A nanobody against ribosome-binding factor A, variant by variant

The surface this nanobody covers on bacterial ribosome-binding factor A is made largely of loops and the helix ends beside them. One loop presents a proline, a phenylalanine and exposed backbone, and another presents a methionine and a glycine.

Target sequence: MFRYKRSERVQELLLEELSKMVQHELKDPRIGFVTLTRIDLTDNLKHARVFVSIMGTDQVREESLKGLNSAKGFLRSQLGKRLYLKAIPELDFKLDASGDQVDRITQLLRQIHKDDDE

Starting nanobody sequence: EVQLVESGGGLVQAGGSLRLFCAASGFPVSRANFAWLRQAPGKRREWVAMILVSGSIHYADSVKDRFTISRDNAKNTVSLQMNSLKPEDTAIYFCAARIVLPTDDVPASEHWGQGTQVTVSS

Backbone model:
Amino acid sequence: MFRYKRSERVQELLLEELSKMVQHELKDPRIGFVTLTRIDLTDNLKHARVFVSIMGTDQVREESLKGLNSAKGFLRSQLGKRLYLKAIPELDFKLDASGDQVDRITQLLRQIHKDDDE
Amino acid sequence: EVQLVESGGGLVQAGGSLRLFCAASGFPVSRANFAWLRQAPGKRREWVAMILVSGSIHYADSVKDRFTISRDNAKNTVSLQMNSLKPEDTAIYFCAARIVLPTDDVPASEHWGQGTQVTVSS
Repeated sequence: MFRYKRSERVQELLLEELSKMVQHELKDPRIGFVTLTRIDLTDNLKHARVFVSIMGTDQVREESLKGLNSAKGFLRSQLGKRLYLKAIPELDFKLDASGDQVDRITQLLRQIHKDDDE
Repeated sequence: EVQLVESGGGLVQAGGSLRLFCAASGFPVSRANFAWLRQAPGKRREWVAMILVSGSIHYADSVKDRFTISRDNAKNTVSLQMNSLKPEDTAIYFCAARIVLPTDDVPASEHWGQGTQVTVSS
């Protein structure tokens, strides 16, 4: 019998807030079109792997990862201001090996095109 | 207010050329990364070309050597020159922009156009 689900709740919260910040607040020109796909948070809540899908070539993906990882301090600071958590985990951005970037792009385009009201 | 409007689509015979335009309003195109994407009927959307604020340009393998992306700061447009068109290039083409160099009036953000149809007949 274990008590858990705290890490799952925090993962959902982090995914939501980090997705907003990556889309709307990062100013690094190395960062291309990026979507967060999932977060793996350790049970002690100290470390988070943040998986991302990135549009483009391998070169664009590598440069985008460099930009994201260089922003870790800024992102943690902003998370501390927005979330009421005891501690903000260390962030490590990783490519999502699943190759789901096309599906995510399709979802975003569907949301944009559904704003038509005829 | 930020807006992207694509134009230049149409019907063309295989081997022909078209030039697409993405007209941006509400922000200078020099402040954003741009991408062209396309979606053929029954297929997933795919990126085809991008131009970053650094000036770096990238193409999908399927269009390399045939398509050329460019940015015109004076007209505030991004364009896609499409040469040697094939029936497989038939799709709705979308322009996307991610503003990465914001100003007080224009925050960092991501925007998409409505799309323009390109049809390549054999």

All structures here are computed, and the effect of each mutation is inferred from those predictions rather than measured. Numbering is sequential along each chain and follows no antibody scheme.

At the start, the binder's Ala35, Ala96, Arg98 and Glu110 gather around the target's Phe33, while its Leu37, Trp47 and Met50 meet the target's Met55. Each variant is compared with the reference, the best design so far, which is initially the starting sequence.

The S109R variant is predicted to show binding on par with the reference. Ser109, in the binder's CDR3 loop, only grazes target Gln23 and His24. The longer arginine rests against His24, but the contact brings no evident benefit and the mutation is not kept.

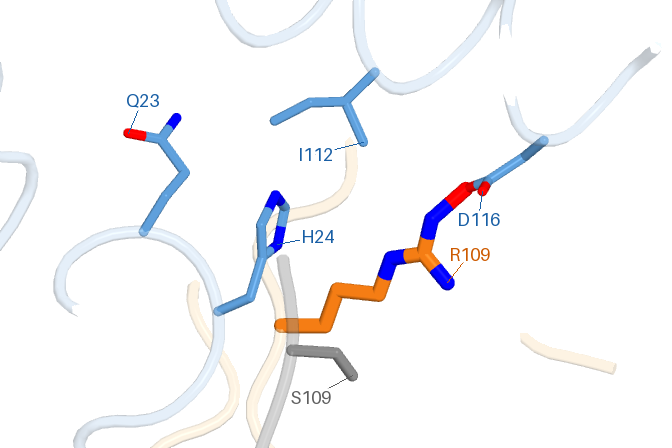
S109R near target Gln23 and His24, with the old side chain in gray, the new one in orange and target residues in blue. These views use one predicted model apiece and draw its polar contacts as dashes; the discussion ignores those that don't recur across predictions.

Here's the takeaway for R98S: predicted binding holds steady. Arg98 in CDR3 hydrogen-bonds to the backbone of target Val22 and Gln23 and lies against Phe33. Serine keeps only the Phe33 contact, and the binder's Asn33 takes up contact with that ring as Glu110 leaves it. The hydrogen bonds seem dispensable in this setting, and the reference is unchanged.

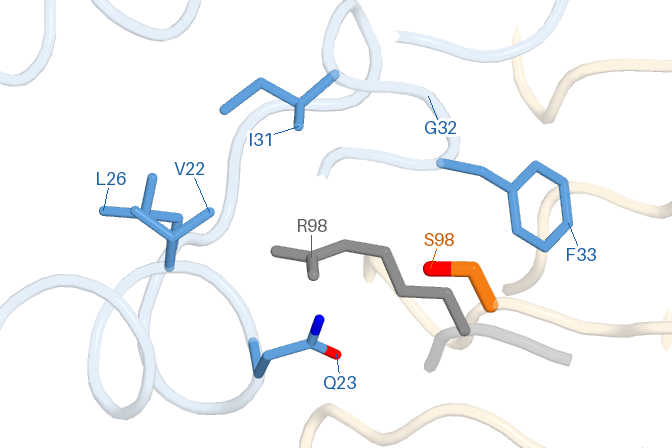
R98S with target Val22, Gln23 and Phe33.

Should the binder carry F34Y/A35L/R98K, its affinity for the target is expected to fall. In CDR1, position 34 still only brushes target Phe33, and Leu35 touches the ring as alanine did. Lys98 preserves arginine's contacts, but the binder's Glu110 loses Phe33. Crowding by the larger leucine is possible, though no one mutation can be blamed. None is kept.

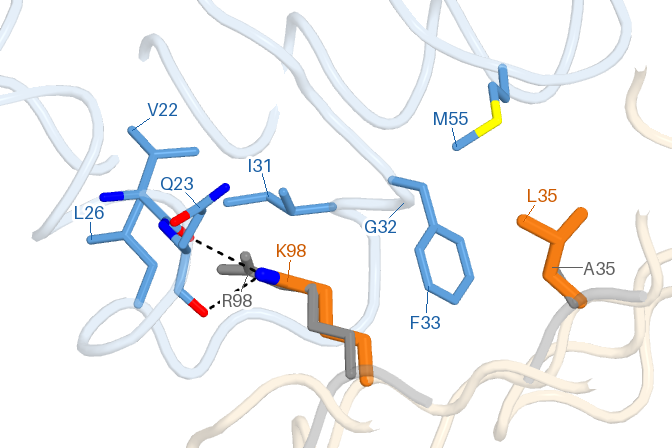
R98K and A35L with target Val22, Gln23, Phe33 and Met55.

The M50V variant is predicted to bind far more weakly than the reference. Met50 in CDR2 lies across target Met55, Gly56 and Val60, and with valine the binder cannot be placed reliably on the target. A short, branched side chain probably cannot span this patch as flexible methionine does, so Met50 stays.

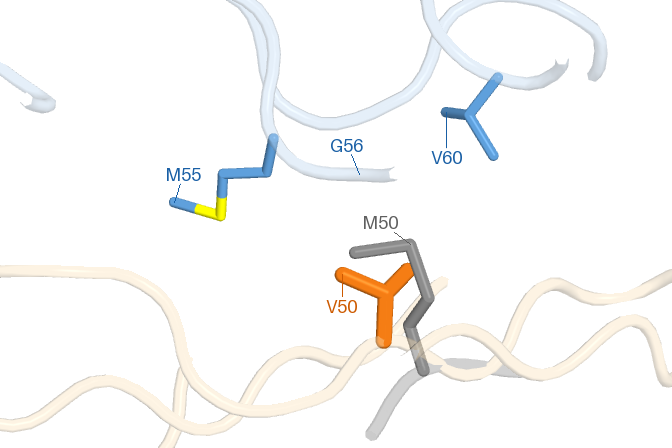
M50V with target Met55, Gly56 and Val60.

For N33S, the takeaway is that predicted binding improves. Asn33 in CDR1 hydrogen-bonds to the backbone of target Ile31, whereas serine merely skims target Phe33. Elsewhere, the binder's Val100 gains a contact with target Lys27. These changes do not clearly explain the gain, but N33S becomes the reference.

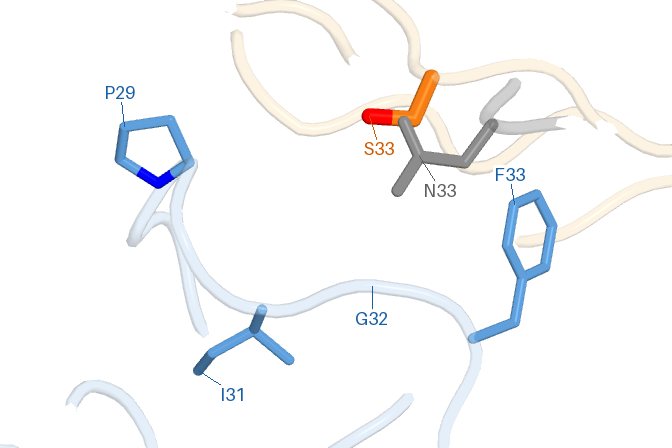
N33S with target Pro29, Ile31, Gly32 and Phe33.

Should the binder carry R98M, its modelled affinity drops sharply. In this reference, Arg98 hydrogen-bonds to the target backbone at Val22, Gln23, Leu26, Ile31 and Gly32. Methionine retains the contact with target Phe33 but makes none of those bonds. The binder shifts, and its Ala96 and Glu110 come away from the ring. Since serine was tolerated earlier, the trouble may be a sizeable nonpolar group beside polar backbone. Arg98 is retained.

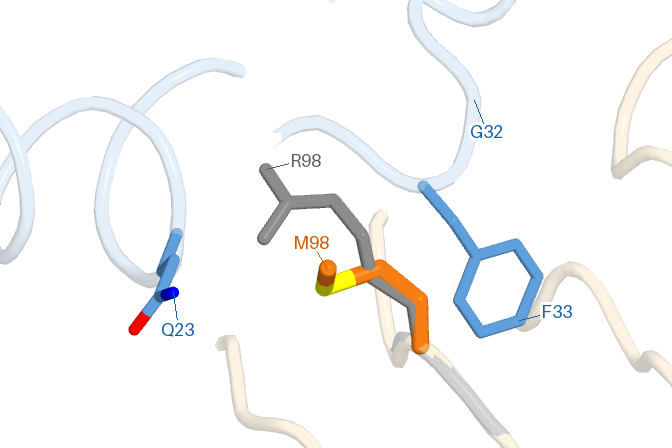
R98M with target Gln23, Gly32 and Phe33, the old binder laid onto the new pose.

The A35I/M50F variant is expected to show much weaker binding than the reference. The binder's Ala35 sits against target Phe33 and its Met50 against the Met55 patch, and enlarging both leaves no dependable model of the complex. The added bulk may hold the surfaces apart, but the two effects cannot be separated. Both mutations are dropped.

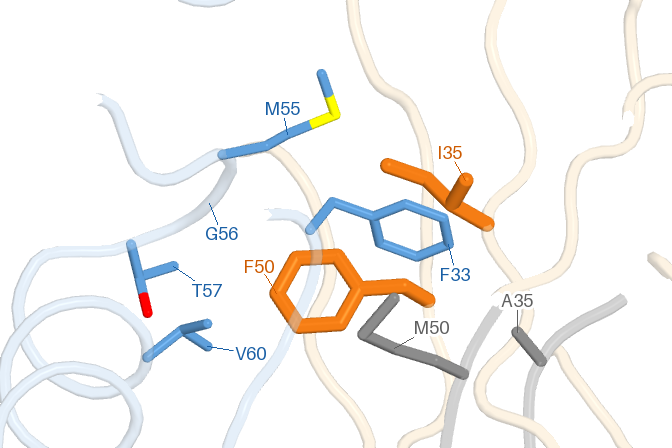
M50F and A35I with target Phe33, Met55, Gly56 and Val60.

Here's the takeaway for L52F/A108L: computed binding improves. Leu52 in CDR2 hardly reaches target Val60, while phenylalanine lies against both Val60 and Gly32. Glycine has no side chain, so it leaves backbone open for a flat ring to cover. In CDR3, Leu108 turns alanine's glancing contacts into packing along target His24, Glu25, Leu26 and Lys27.

Meanwhile, the binder's Met50 trades target Gly56 for Phe33, its His58 loses a hydrogen bond to target Thr57, and its Val100 leaves target Lys27. This variant alone cannot say which mutation matters, and both join N33S in the reference.

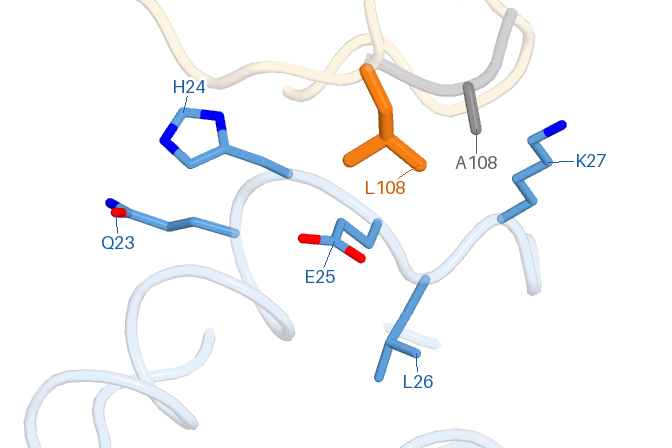
A108L beside the target stretch from Gln23 to Lys27.

Should the binder carry R98K, its affinity is predicted to hold steady. Lysine gives up arginine's hydrogen bonds to the target backbone and instead lies along target Ile31, Gly32 and Phe33. Like serine, it has a polar tip, which may be what separates both from methionine. The reference keeps arginine.

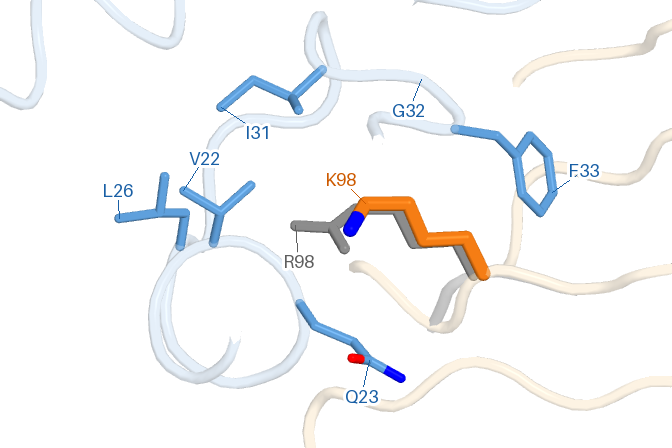
R98K with target Val22, Gln23, Ile31, Gly32 and Phe33.

The L101G/L108A variant is expected to bind about as well as the reference. Position 101 in CDR3 has no consistent target contact as either residue. Ala108 loses leucine's packing, but its backbone hydrogen-bonds to that of target His24, and the binder's Arg98 and Glu110 gain contacts with target Ile31 and Phe33, respectively. Leu108 thus looks replaceable, although neither mutation is adopted.

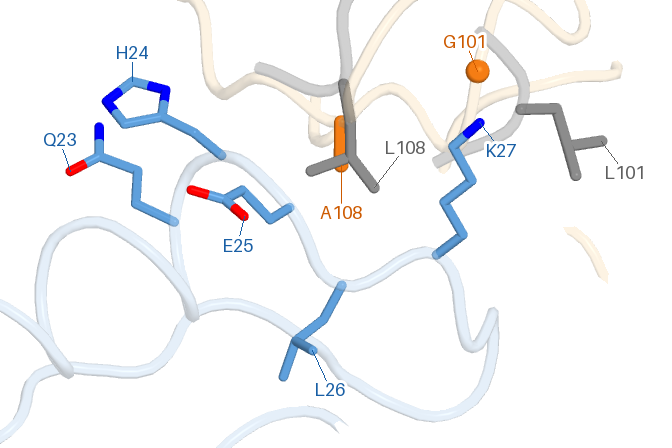
L108A and L101G with the target stretch from Gln23 to Lys27.

The takeaway for S33N/L101G/S109G is that predicted binding improves. The binder's restored Asn33 hydrogen-bonds to the backbone of target Pro29 and Ile31. Gly101 just brushes target Lys27, and Gly109 stays at the edge of target Gln23 and His24. The binder's Met50 moves from target Phe33 back to Gly56, and its Glu110 picks up Phe33. Its Arg98 swaps a hydrogen bond to target Ile31 for packing, and its Leu108 leaves target His24.

Serine was preferred at position 33 earlier, so asparagine cannot simply take the credit. The glycines may let CDR3 settle differently, but no variant isolates that effect. All three mutations enter the reference.

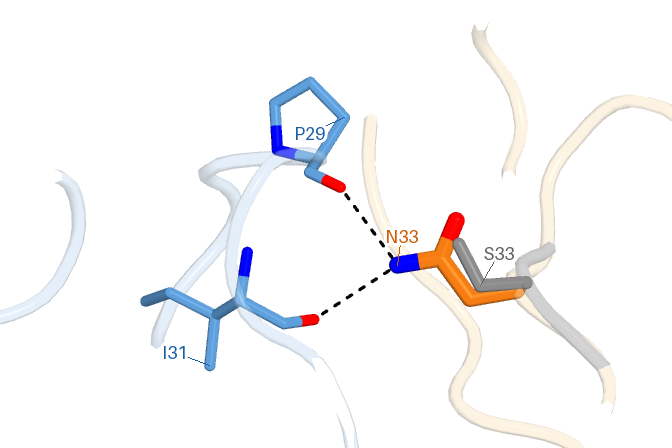
S33N with target Pro29 and Ile31, the old binder laid onto the new pose.

Should the binder carry M50Y/G101Q/E110L, its computed affinity falls steeply. Tyr50 keeps methionine's partners, adds target Phe33 and hydrogen-bonds to the backbone of target Met55. Gln101 finds no stable partner, and Leu110 keeps target Phe33 but loses Gln23. The binder shifts, bringing its Arg45, Leu108 and Trp112 against target Thr106, Leu26 and Leu109, respectively. New contacts need not mean a better fit, and here they may reflect displacement by the bulky tyrosine. The set is discarded.

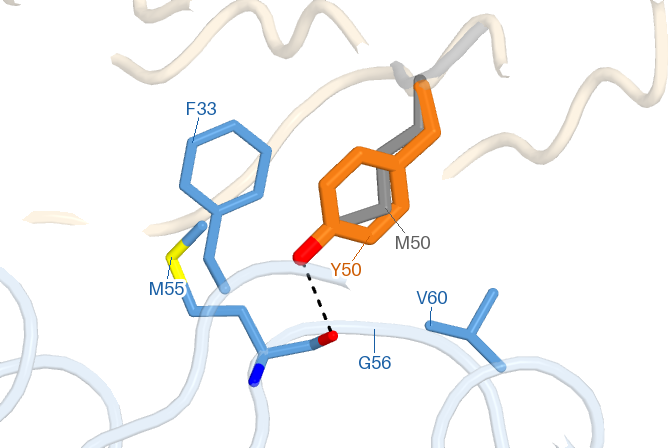
M50Y with target Phe33, Met55, Gly56 and Val60, the old binder laid onto the new pose.

The A96L/R98F variant is predicted to bind far more weakly than the reference. The binder's Ala96 and Arg98 both touch target Phe33, with the arginine also reaching Ile31 and the backbone of Val22. The variant yields no trustworthy bound arrangement. Crowding around Phe33 and lost polarity at position 98 are both plausible causes, and the reference stands.

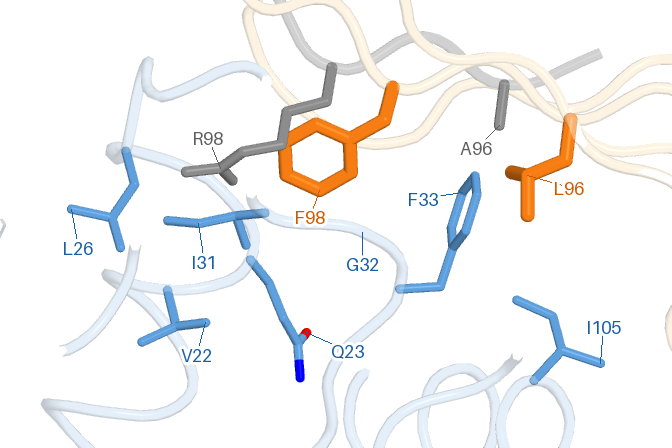
R98F and A96L with target Val22, Ile31 and Phe33.

Here's the takeaway for N33F/L108A: modelled binding deteriorates. The new phenylalanine rests on target Gly32 and Phe33 but cannot make asparagine's hydrogen bonds. Ala108 gives up packing on target Glu25 and Lys27 for faint contact with His24 and Glu25. Because L108A was tolerated in another pairing, N33F is the likelier cause, though it is not tested alone. Neither is kept.

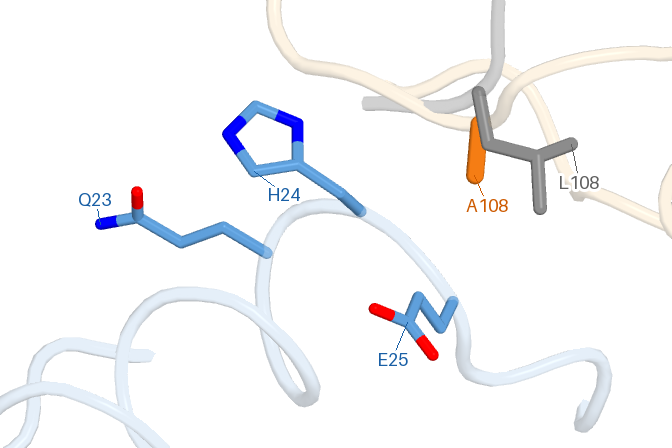
L108A with target Gln23, His24 and Glu25, the old binder laid onto the new pose.

Should the binder carry F52V, its affinity is expected to fall. Phe52 covers target Gly32 and Val60, and valine appears too short to hold either. The binder's Met50 also loses target Gly56. Its Arg98 gains hydrogen bonds to the backbone of target Ile31 and Gly32, which apparently do not compensate, so Phe52 stays.

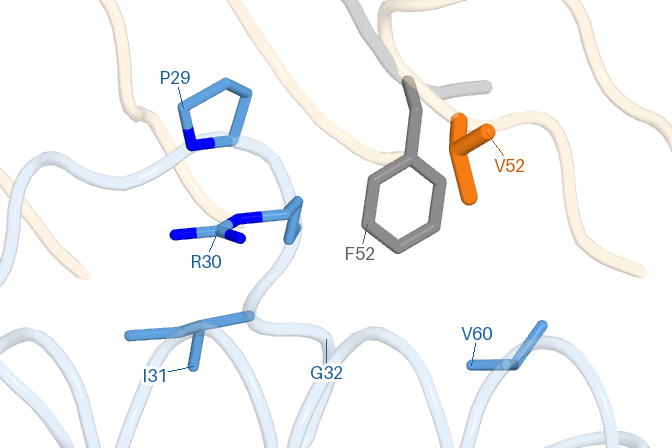
F52V with target Ile31, Gly32 and Val60.

The L108S variant is predicted to show binding on par with the reference. Leucine's packing on target Glu25 and Lys27 gives way to a hydrogen bond from serine to the backbone of target His24. The binder's Glu110 adds a backbone-to-backbone bond with target Gln23. This polar edge seems to accept either kind of contact, and Leu108 remains.

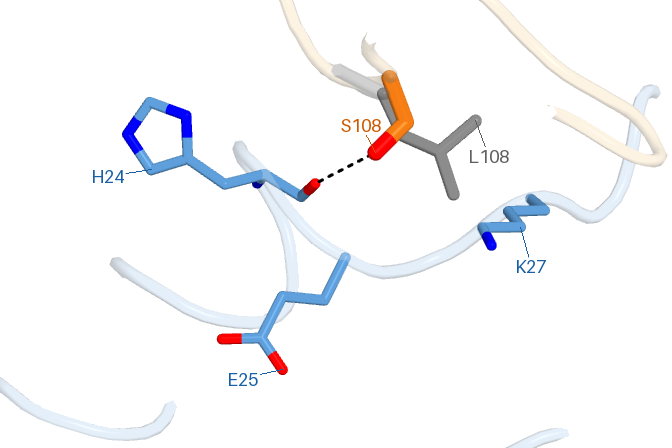
L108S with target His24, Glu25 and Lys27, the old binder laid onto the new pose.

For F52L, the takeaway is that predicted binding weakens. Leucine loses target Gly32 and scarcely reaches Val60, while the binder's Arg98 again gains bonds to the backbone of target Ile31 and Gly32. Hydrophobicity alone seems insufficient without the ring's reach and flat face. This reversal suggests that Phe52 supplied much of the gain from L52F/A108L, and it is retained.

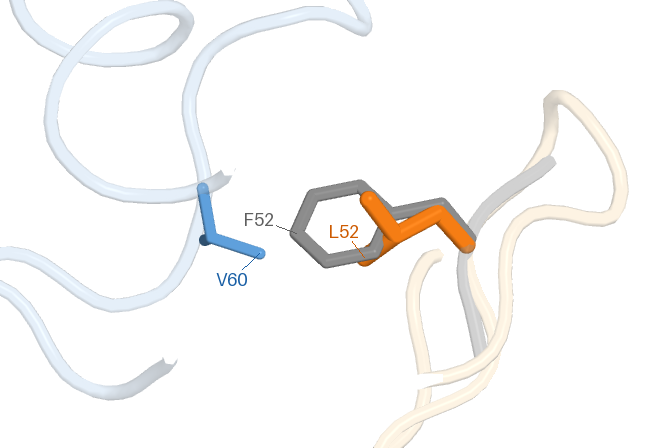
F52L with target Val60, the old binder laid onto the new pose.

The best design overall carries L52F/L101G/A108L/S109G relative to the start, with Asn33 back in place. It is predicted to bind far better than the starting nanobody, and its interface is modelled with confidence.

Final nanobody sequence: EVQLVESGGGLVQAGGSLRLFCAASGFPVSRANFAWLRQAPGKRREWVAMIFVSGSIHYADSVKDRFTISRDNAKNTVSLQMNSLKPEDTAIYFCAARIVGPTDDVPLGEHWGQGTQVTVSS

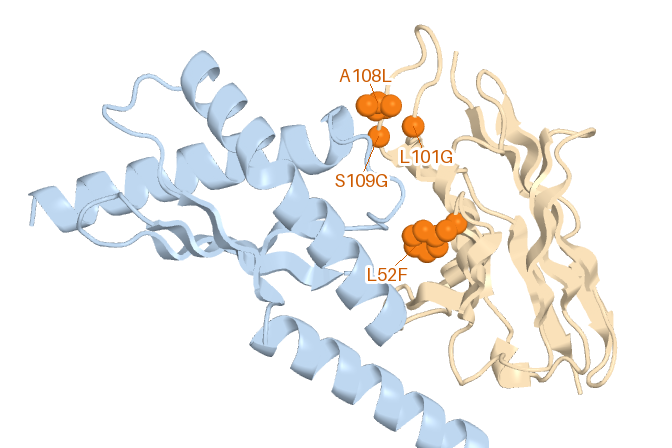
The final complex, with the target in pale blue, the binder in pale orange and the side chains that differ from the start as orange spheres.

The predictions favor a binder that fits closely around the target's Phe33 and covers the neighboring patch of Met55, Gly56 and Val60. In CDR2, that means a flexible methionine at position 50 and an aromatic ring at 52, flanked by Trp47 and His58. Facing target Phe33, they favor keeping alanine at binder positions 35 and 96, though larger residues there appear only in combinations. Position 98 suits a side chain with a polar tip, with serine and lysine each matching arginine where tried alone. Binder position 33 does best with a small polar residue, asparagine or serine according to context, while 101, 108 and 109 appear more permissive.

The changes to avoid are shortening binder positions 50 or 52 and placing a large nonpolar residue at 98. Combinations that add bulk at 33, 35, 50 or 96 are also disfavored, even when they create new contacts.